# Fitting a minibinder to a Megasphaera replication protein

How can a small protein satisfy a surface where hydrocarbon side chains lie among histidines, amides and charges? Covering the oily parts releases water, but any polar group buried along with them needs a new partner. This is the problem posed by our target, the replication-associated ORF2/G2P domain-containing protein from Megasphaera.

The target sequence is: MIPRSFIREKRIYCGSFLEVEIYRVYDITKKGRKEKKQKSSLKMIQANEKNARKKLRRKIVANFDKGDYVVHLTYAPEFLPESPEEAETILTNYFRRINNRRKKEGLPKMKYIAVTEWKEKDGGKMYRLHHHVIMDGALCRDTIEELWTAPRRKGEKVRPSLGYVNVNRLQPSETGFTDLANYLTKGIPNKRRWRASQGLKEPVVKKSDYRWSGKKLNEMAALVDVNTEWEKLYPEYWYSKATTKLDEMRGWMISVVMRKKESDVRNAENRHTGNIARVERIRPGQSCKRTKRKQDEP

The starting 72-residue minibinder is: MRRFSDFSEEELREILREFMEDSEVPPKYFGKLLRVLLSGDEDLRFEVFGRNSALNLMFFDLMGFVFEKASQ

Modelled complex:
């Protein structure tokens, strides 16, 4: 006896992107529970990790867009923290100094998502410790780079650099920010800690159990790469990419990413800006760059 | 500790392979990462990667991996 089923359309609105998941759901709640299967620890861990990655990916896409920053922070050997807790303290002080500068410029507190990653050797010694930060781009890039410094040591007139810092403007790829989010959330197979500023948006999720039939799902799975068919279904969006998966038990499952139509015309980027001296996308009223400033530290 | 310039092209190629396996970098990026790694040229990095934020971040993680190898 085949249980009743229906097709669920799940629409996830993430800033300038719409993600749609279409899949069969079986109604098993009408049947009383006969057996309770205990999940293995491994299956439960894998499911939790997959869900956490998905949530973070969507949080990144919902809160950040073109013009924000991706920041890579490392430590010179003399400043390498002895523990992840020390690294988090250093990162907290860095964020505090950024927010102090933002306050002086009349800017709200910084939105960010930060990932601290490291590996451990025999005896728990850390190596390859670094931070990845997605950060709103309101404060100028040079200031973000200049603030990656340690407290002054005896006799020093300026704060020494903590290490290498790289700040790039966040740019969507052909898949939006999916590759970036997946890279930031994929395990380097060791240790990680995540932080986020307060008040980040959650994606808006809407579900429908009546807009799709099994026949319609099968038809669209055969047309998965046909952009005009998707644009008929979601006319405010341009097609970007879709994937399908065929499950022996559930049938077709479709995942599609679409991009909001009106935003593309106003957000075209100039592809020839490649160095600090040529940052031409600084918004009017943001003036922080001195082109003579040296930023080269080994 | 070795400098970046002390690595041969073949050494850098092997380091890149090792990094990509260790960090689960998609294989499609091998050629672009290698070109930029061997050149050391900032203008070439912009030209080859464009504004792909994932590629740029992967490359800076690669540079950290190379520096770790240099200290061994």
């Amino acid at each position: 006896m085949i249980p009743r089923s229906f097709i669920r359309e799940k629409r996830i609105y993430c800033g300038s992107f719409l993600e749609v998941e279409i899949y069969r759901v079986y109604d098993i709640t009408k049947k009383g529970r006969k057996e309770k299967k205990q999940k293995s620890s491994l299956k439960m861990i894998q499911a939790n990790e997959k869900n956490a990655r998905k949530k973070l990916r969507r949080k990144i896409v919902a809160n950040f867009d073109k013009g924000d920053y991706v920041v890579h922070l490392t430590y010179a050997p003399e400043f390498l923290p002895e523990s992840p807790e020390e690294a988090e303290t250093i990162l907290t002080n860095y964020f505090r100094r950024i927010n102090n500068r933002r306050k002086k410029e009349g800017l709200p507190k910084m939105k960010y998502i930060a990932v601290t990653e490291w590996k451990e050797k025999d005896g728990g010694k850390m190596y390859r410790l670094h931070h990845h930060v997605i950060m709103d781009g309101a404060l100028c890039r040079d200031t973000i780079e200049e603030l990656w410094t340690a407290p002054r040591r005896k006799g020093e007139k300026v704060r020494p650099s903590l290490g290498y810092v790289n700040v790039n403007r966040l740019q969507p790829s052909e898949t939006g920010f999916t590759d970036l989010a997946n890279y930031l959330t994929k395990g380097i197979p060791n240790k990680r800690r995540w932080r986020a500023s307060q008040g980040l948006k959650e994606p808006v999720v809407k579900k429908s159990d009546y807009r799709w039939s099994g026949k319609k799902l099968n038809e669209m799975a055969a047309l998965v790469d046909v952009n005009t068919e998707w644009e008929k279904l979601y006319p405010e969006y341009w097609y970007s990419k879709a994937t399908t998966k065929l499950d022996e038990m559930r049938g077709w499952m479709i995942s599609v990413v679409m991009r909001k139509k009106e935003s593309d015309v106003r957000n075209a980027e100039n592809r020839h800006t490649g160095n600090i001296a040529r940052v031409e996308r600084i918004r009017p009223g943001q003036s922080c760059k001195r082109t003579k400033r040296k930023q080269d530290e080994p | 500790m070795r400098r970046f310039s002390d690595f041969s092209e073949e050494e850098l190629r092997e380091i890149l392979r090792e990094f990509m396996e260790d960090s689960e970098v998609p294989p499609k990026y091998f050629g672009k990462l290698l070109r930029v790694l061997l050149s050391g040229d900032e203008d070439l990095r912009f030209e080859v990667f464009g504004r792909n934020s994932a590629l740029n971040l992967m490359f800076f993680d690669l540079m950290g991996f190379v520096f770790e190898k240099a200290s061994q």

All structures and binding effects here come from evaluating computer-built interfaces, not from measurements.

In the starting model, the binder lays helix 4 across the target's strands and a neighbouring helix. Each mutant is made from the best design so far, the incumbent, and compared with it.

## Glu24Asp/Asp61Glu

What effect does Glu24Asp/Asp61Glu have on affinity? Predicted affinity decreases, and the starting design stays.

Binder Asp61, on helix 4, hydrogen-bonds to target His72, His132 and Tyr183, while the binder's loop residue Glu24 only grazes target Lys186. The mutant cannot be placed reliably. Both replacements preserve charge, so reach may matter, although neither can be blamed alone.

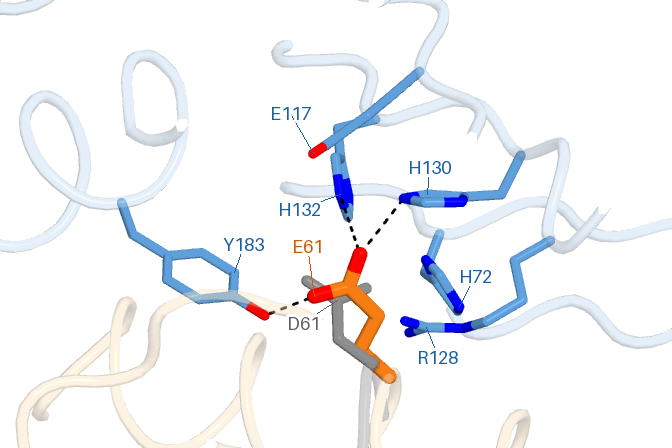
Asp61Glu, with the old side chain gray, the new one orange, and target residues including His72, His132 and Tyr183 blue. Only one of the repeated predictions is pictured each time, with dashes for its possible hydrogen bonds; the text goes by what most predictions agree on, which may be fewer bonds.

## Val25Phe/Phe46Thr/Met58Val

What happens to affinity when Val25Phe/Phe46Thr/Met58Val is introduced? It is predicted to fall, so the mutant is dropped.

Binder Met58 rests against target Tyr183, which the binder's loop residue Val25 also brushes. Phe46, on binder helix 3, has no lasting partner. The new arrangement is uncertain, but a short, branched valine may fail to reach the ring as methionine does.

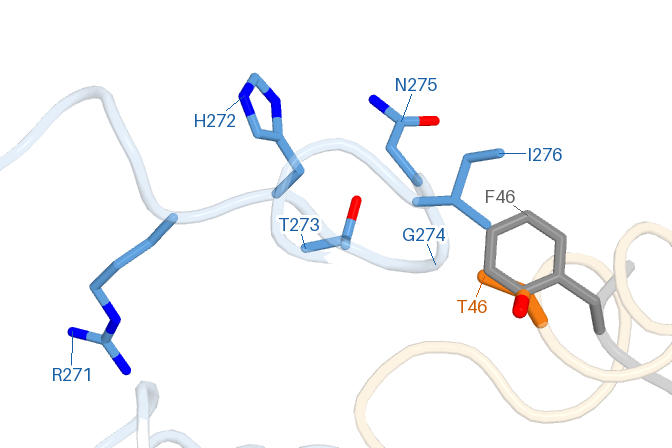
Phe46Thr beside the target stretch from Arg271 to Ile276.

## Ser53Met/Leu57Phe/Asp61Ile

How does Ser53Met/Leu57Phe/Asp61Ile alter recognition of the target? Modelled recognition worsens greatly, and the incumbent stands.

On binder helix 4, Ser53 hydrogen-bonds to the target's Gln171 backbone, and Leu57 nestles among target Val70, His72, His132, Tyr183 and Leu184. No dependable complex emerges for the mutant. Phenylalanine may crowd that pocket, while methionine and isoleucine cannot reproduce the side-chain hydrogen bonds of Ser53 and Asp61.

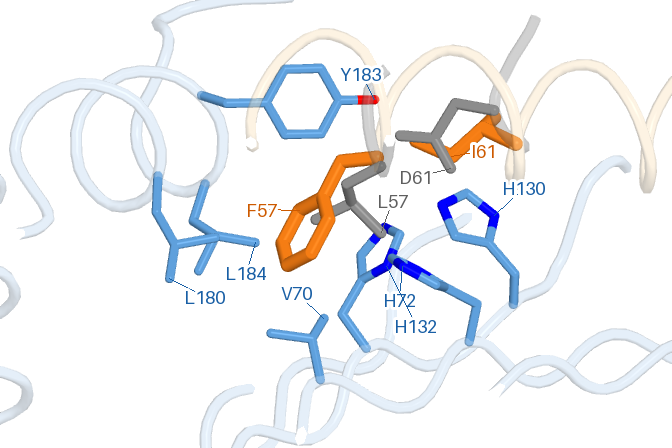
Leu57Phe/Asp61Ile among target Val70, His72, His132, Tyr183 and Leu184.

## Asp22Asn/Phe60Met

What does Asp22Asn/Phe60Met do to affinity? Computed affinity increases, and this mutant becomes the incumbent.

On binder helix 1, Asp22 forms salt bridges with target Lys119 and Arg128, whereas neutral Asn22 merely skims Lys119. Binder Met60 keeps phenylalanine's contacts with target His72 and Asn166, perhaps fitting them more flexibly. Elsewhere, binder Glu24 settles against target Lys186, and binder Glu68 gains a salt bridge to Arg128. The credit cannot be divided between the replacements.

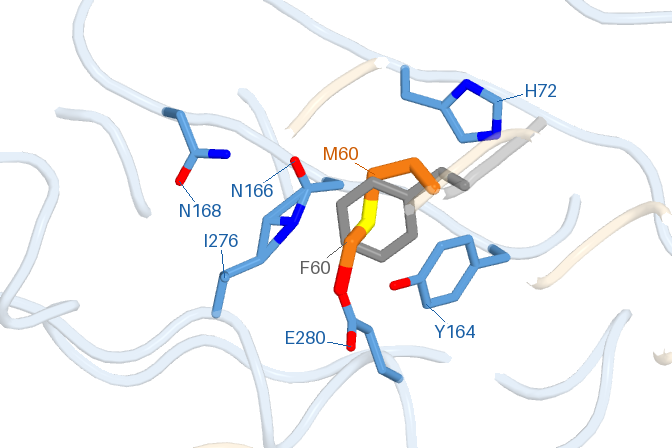
Phe60Met near target His72, Tyr164 and Asn166.

## Glu42Trp/Phe46His/Met58Asn

Where does affinity go with Glu42Trp/Phe46His/Met58Asn? It falls steeply in the prediction, and nothing is kept.

In the incumbent, Glu42 lightly meets target Arg281, Phe46 lies against target Lys294 and Gln295, and Met58 covers target Tyr183. The mutant's placement is unresolved. A short, polar asparagine seems a poor cover for an aromatic ring, though the helix 3 replacements may also contribute.

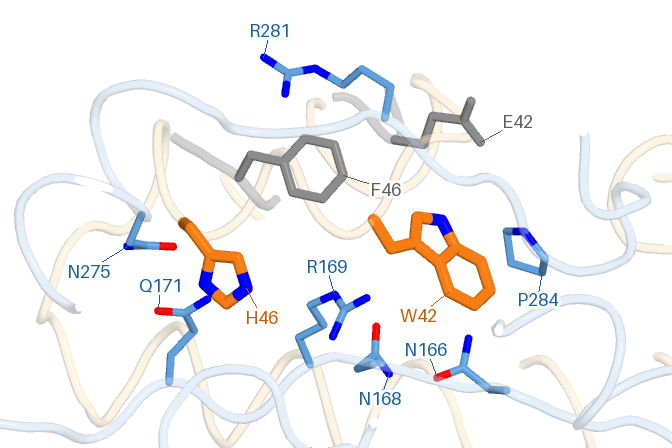
Glu42Trp/Phe46His with target Asn166, Asn168, Asn275 and Arg281.

## Val25Ala/Glu68Tyr

How does recognition respond to Val25Ala/Glu68Tyr? Predicted recognition is essentially unchanged, so the incumbent remains.

Binder Ala25 loses valine's faint contact with target Tyr183, and the binder shifts. Its Tyr68 lies against target Tyr127 and Arg128 as glutamate did, but without the salt bridge, which suggests that this charge pair is dispensable here.

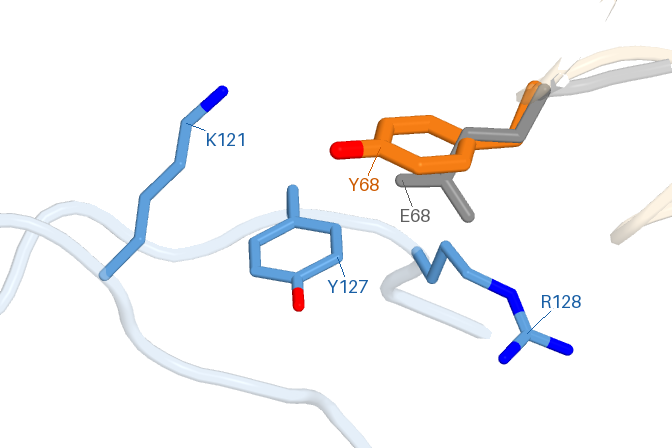
Glu68Tyr beside target Lys121, Tyr127 and Arg128.

## Lys28Arg/Asp61Phe

What is the effect of Lys28Arg/Asp61Phe on affinity? A large decrease is predicted, and the mutant is set aside.

Lys28, on binder helix 2, pairs with target Asp179, and arginine retains the charge needed. Phenylalanine at binder position 61, however, puts a bulky ring where a small carboxylate accepted hydrogen bonds. That is the likelier cause, though there is no trustworthy mutant structure to confirm it.

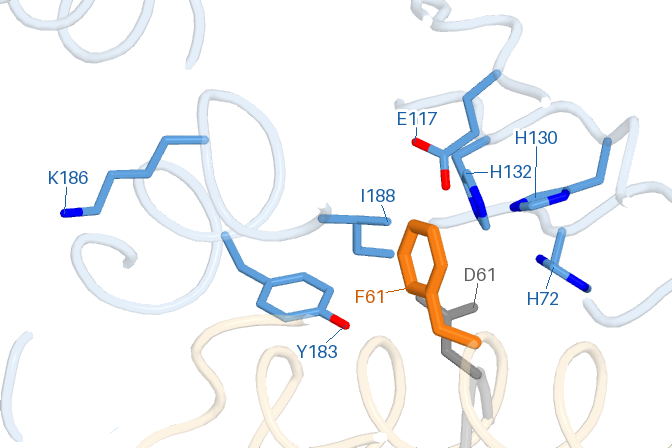
Asp61Phe among target His72, His130, His132 and Tyr183.

## Glu42Lys/Gln72Tyr

What becomes of affinity with Glu42Lys/Gln72Tyr? Computed affinity holds steady, and neither replacement is adopted.

As the binder moves, its position 42 trades a glancing contact with target Arg281 for packing against target Asp296. The binder's terminal residue 72 has no consistent partner in either form. Even a charge reversal appears tolerable at this edge.

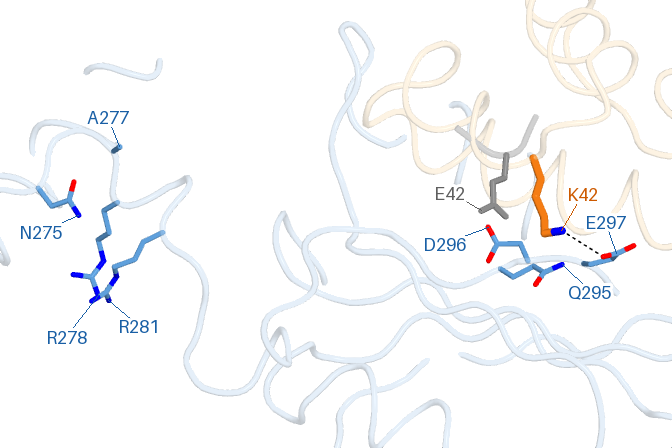
Glu42Lys near target Arg278, Arg281 and Asp296.

## Arg45Phe/Met60Asp

How does Arg45Phe/Met60Asp affect recognition? It worsens in the model, leaving the incumbent in place.

Binder Phe45 loses arginine's contact with target Glu280. Binder Asp60 still meets target His72 and now hydrogen-bonds to target Asn166, but the binder shifts and its Leu57 leaves His72. The new bond may not repay the cost of stripping water from a carboxylate.

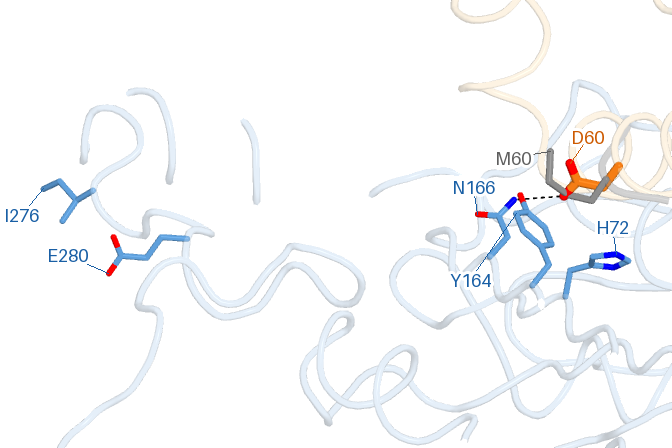
Met60Asp beside target His72, Tyr164 and Asn166.

## Asn22Asp/Phe65Leu

What effect does Asn22Asp/Phe65Leu have on affinity? Predicted affinity increases, and both replacements are carried forward.

Restoring binder Asp22 recovers the salt bridge to target Lys119 in a shifted complex. On binder helix 4, Leu65 leans on target Arg128 as phenylalanine did. Since aspartate returns in a better design, the earlier gain may have owed more to Met60 than to Asn22, though neither is tested alone.

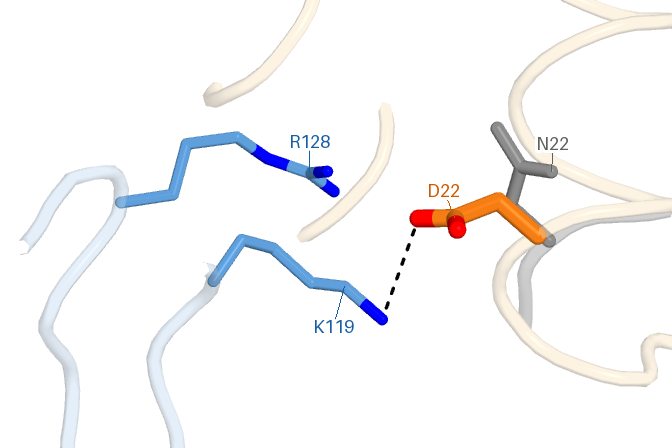
Asn22Asp with target Lys119 and Arg128.

## Glu24Asp/Asp43Trp

What happens to affinity on introducing Glu24Asp/Asp43Trp? It is expected to fall, so the incumbent is retained.

Binder Glu24 now forms a salt bridge with target Arg53, but the shorter Asp24 sits against target Ile188 instead. Binder Trp43 loses aspartate's slight contact with target Arg278. The binder also moves, parting its Lys28 and Tyr29 from target Asp179 and loosening its Arg51 from target Gln171. These scattered losses plausibly add up.

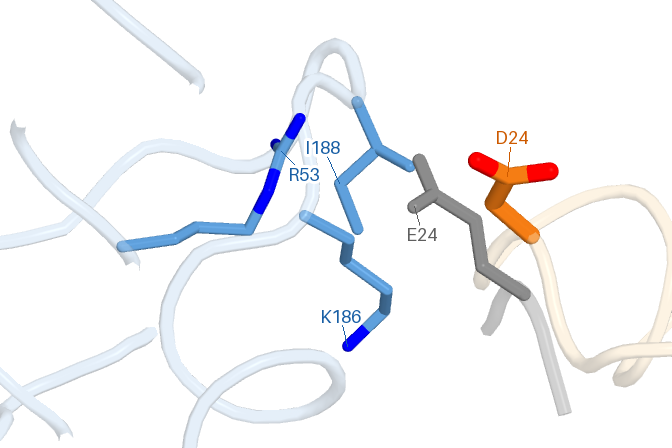
Glu24Asp near target Arg53, Lys186 and Ile188.

## Arg45Val/Phe46Arg

How does Arg45Val/Phe46Arg bear on recognition? Modelled recognition stays about the same, and the mutant is not kept.

Binder position 45 swaps a marginal contact with target Asn166 for one with target His272, and binder Arg46 reaches target Asn270 where phenylalanine had no regular partner. In the shifted complex, the binder's Phe49 backbone hydrogen-bonds to target Asn168, while its Arg51 stops packing against target Gln171. Gains and losses may cancel.

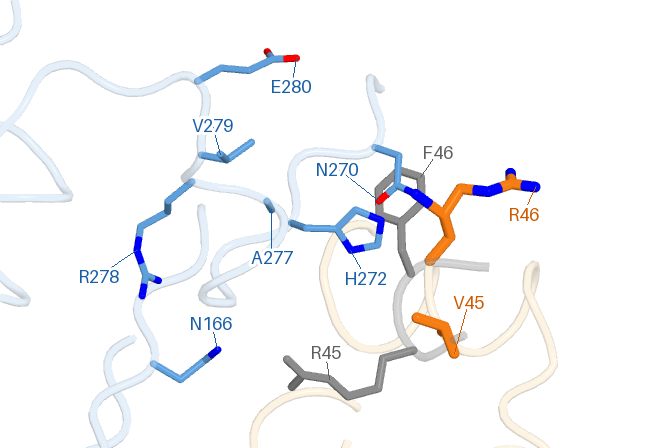
Arg45Val/Phe46Arg with target Asn166, Asn270 and His272.

## Glu42Lys/Asn56Met/Ser71Glu

What does Glu42Lys/Asn56Met/Ser71Glu do to affinity? No discernible effect is predicted, and the incumbent continues.

Binder Lys42 gives up glutamate's packing against target Val279. Binder Met56 loses asparagine's hydrogen bond to target Asn166 and only brushes target Asn168, while binder position 71 stays unengaged. The repositioned binder gains a backbone hydrogen bond between its Asp22 and target Lys119, which may compensate.

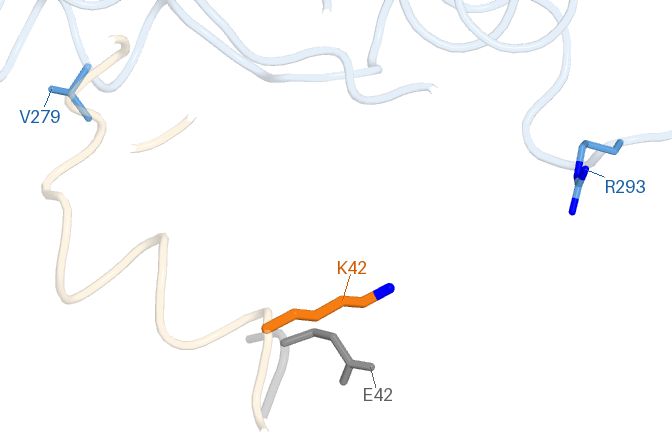
Glu42Lys near target Val279 and Arg293.

## Asp43Glu/Arg45Gln/Ser53His

How does affinity fare with Asp43Glu/Arg45Gln/Ser53His? Computed affinity falls, and the replacements are discarded.

Binder His53 keeps the hydrogen bond to the target's Gln171 backbone and adds packing against target Val70, Leu170 and Leu180. Binder Asp22 gains a backbone hydrogen bond with target Lys119, and binder Glu68 pairs with target Lys121.

Yet the binder shifts, losing its Glu24 bridge to target Arg53, the hold of its Lys28 and Tyr29 on target Asp179, and faint contacts at its positions 43 and 45. A larger side chain may gain locally while displacing contacts farther away.

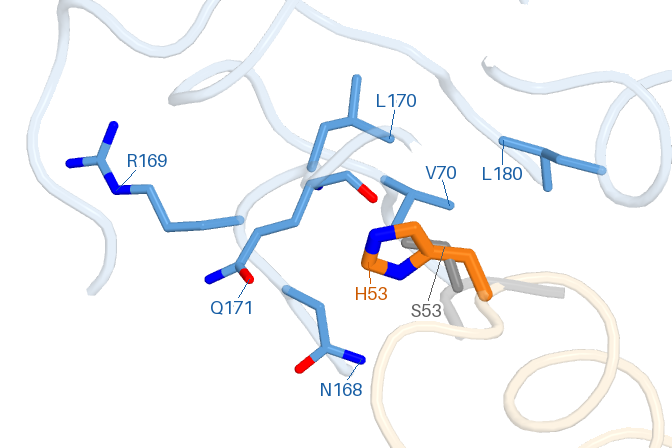
Ser53His among target Val70, Leu170, Gln171 and Leu180.

## Val48Leu/Phe49Ala/Leu55Ile

How does Val48Leu/Phe49Ala/Leu55Ile alter recognition? Predicted recognition improves, making this the incumbent.

None of these residues, on binder helices 3 and 4, consistently touches the target before or after, so their own contacts do not explain the gain. They may adjust how the helices sit. Binder Phe46 now meets target Tyr164, and backbone hydrogen bonds join binder Asp22 to target Lys119 and binder Ser53 to target Gln171. In exchange, the binder's Ser23 and Arg51 loosen, and its Glu24 bridge to target Arg53 disappears.

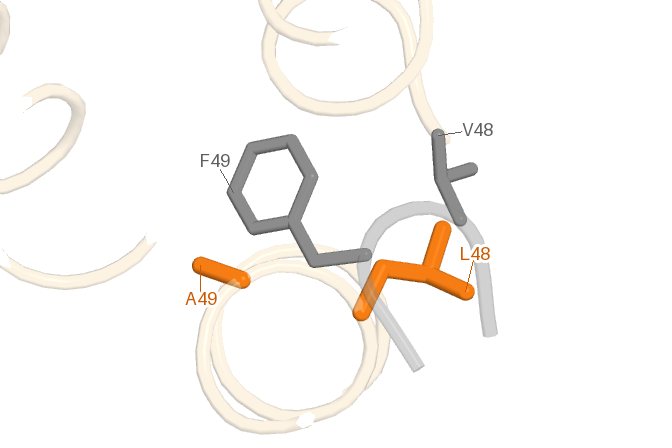
Val48Leu/Phe49Ala, with no target residue near enough to draw.

## Tyr29Gly/Arg51Ser/Leu57Met

What is the effect of Tyr29Gly/Arg51Ser/Leu57Met on affinity? Predicted affinity decreases sharply, and the incumbent stays.

Binder Gly29 forfeits tyrosine's hydrogen bond and packing with target Asp179, and may weaken helix 2. Binder Met57 keeps most of leucine's pocket but misses target Val70, while binder Ser51 still grazes target Gln171 but no longer Pro172. Binder Phe46 also leaves target Tyr164. Several of these losses could share the blame.

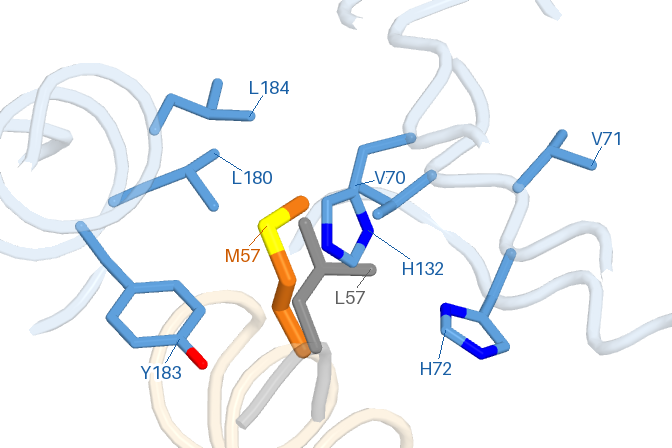
Leu57Met among target Val70, His132, Leu180, Tyr183 and Leu184.

## Ser23Met/Met58Glu

What happens to affinity with Ser23Met/Met58Glu? It is predicted to fall a long way, and the mutant is rejected.

Ser23, on binder helix 1, only skirts target Lys119 and Lys186, whereas binder Met58 presses on target Tyr183. The mutant has no reliable placement, but forcing a charged glutamate against that ring is a plausible cost.

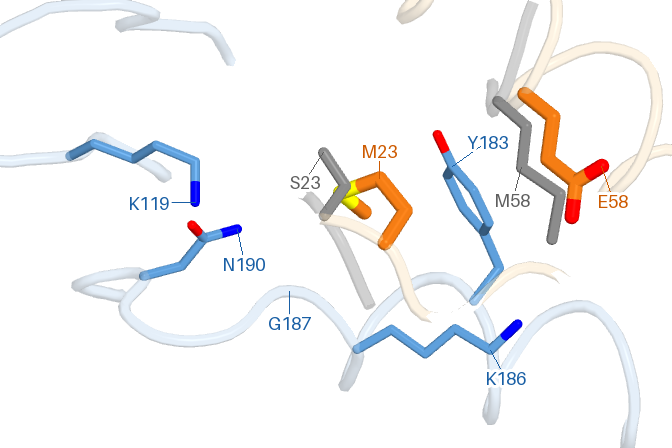
Ser23Met/Met58Glu with target Lys119, Tyr183 and Lys186.

## What this target asks of a binder

The best design carries Val48Leu/Phe49Ala/Leu55Ile/Phe60Met/Phe65Leu. Its interface is modelled with confidence, and it is predicted to bind far better than the start.

Its sequence is: MRRFSDFSEEELREILREFMEDSEVPPKYFGKLLRVLLSGDEDLRFELAGRNSAINLMFMDLMGLVFEKASQ

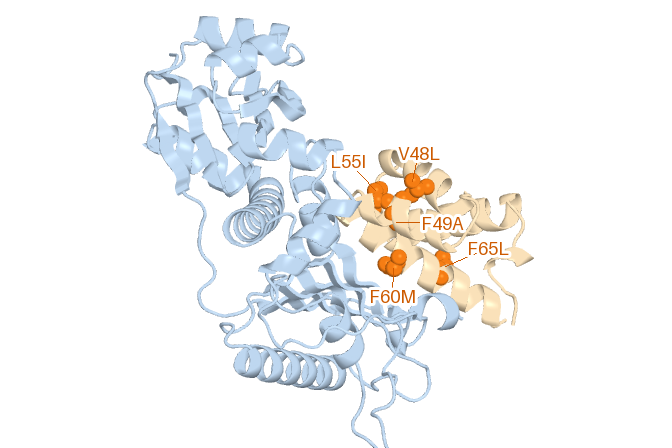
The whole final complex, with the target pale blue, the binder pale orange, and side chains that differ from the start as orange spheres.

The predictions favor an interface carried by binder helix 4. Leu57 fills the pocket of target Val70, His132, Leu180, Tyr183 and Leu184, and binder Met58 lays a long nonpolar chain on Tyr183. Binder Asp61 offers a short carboxylate to target His130, His132 and Tyr183, despite the like charge of target Glu117 nearby. Every mutant that alters one of these binder positions fares worse, although each also carries other replacements.

Around this core, the models favor a small serine at binder position 53 against the target's Gln171 backbone, methionine at 60 against target His72 and Asn166, and leucine at 65 against target Arg128. On the flanks, acidic binder Asp22 engages target Lys119 and Arg128, while binder Lys28 and Tyr29 offer a positive charge and a hydrogen bond to target Asp179.

The predictions argue against branched or polar side chains at binder position 58, longer or nonpolar ones at 61, a carboxylate at 60, and extra contacts bought by pulling helix 2 away from target Asp179.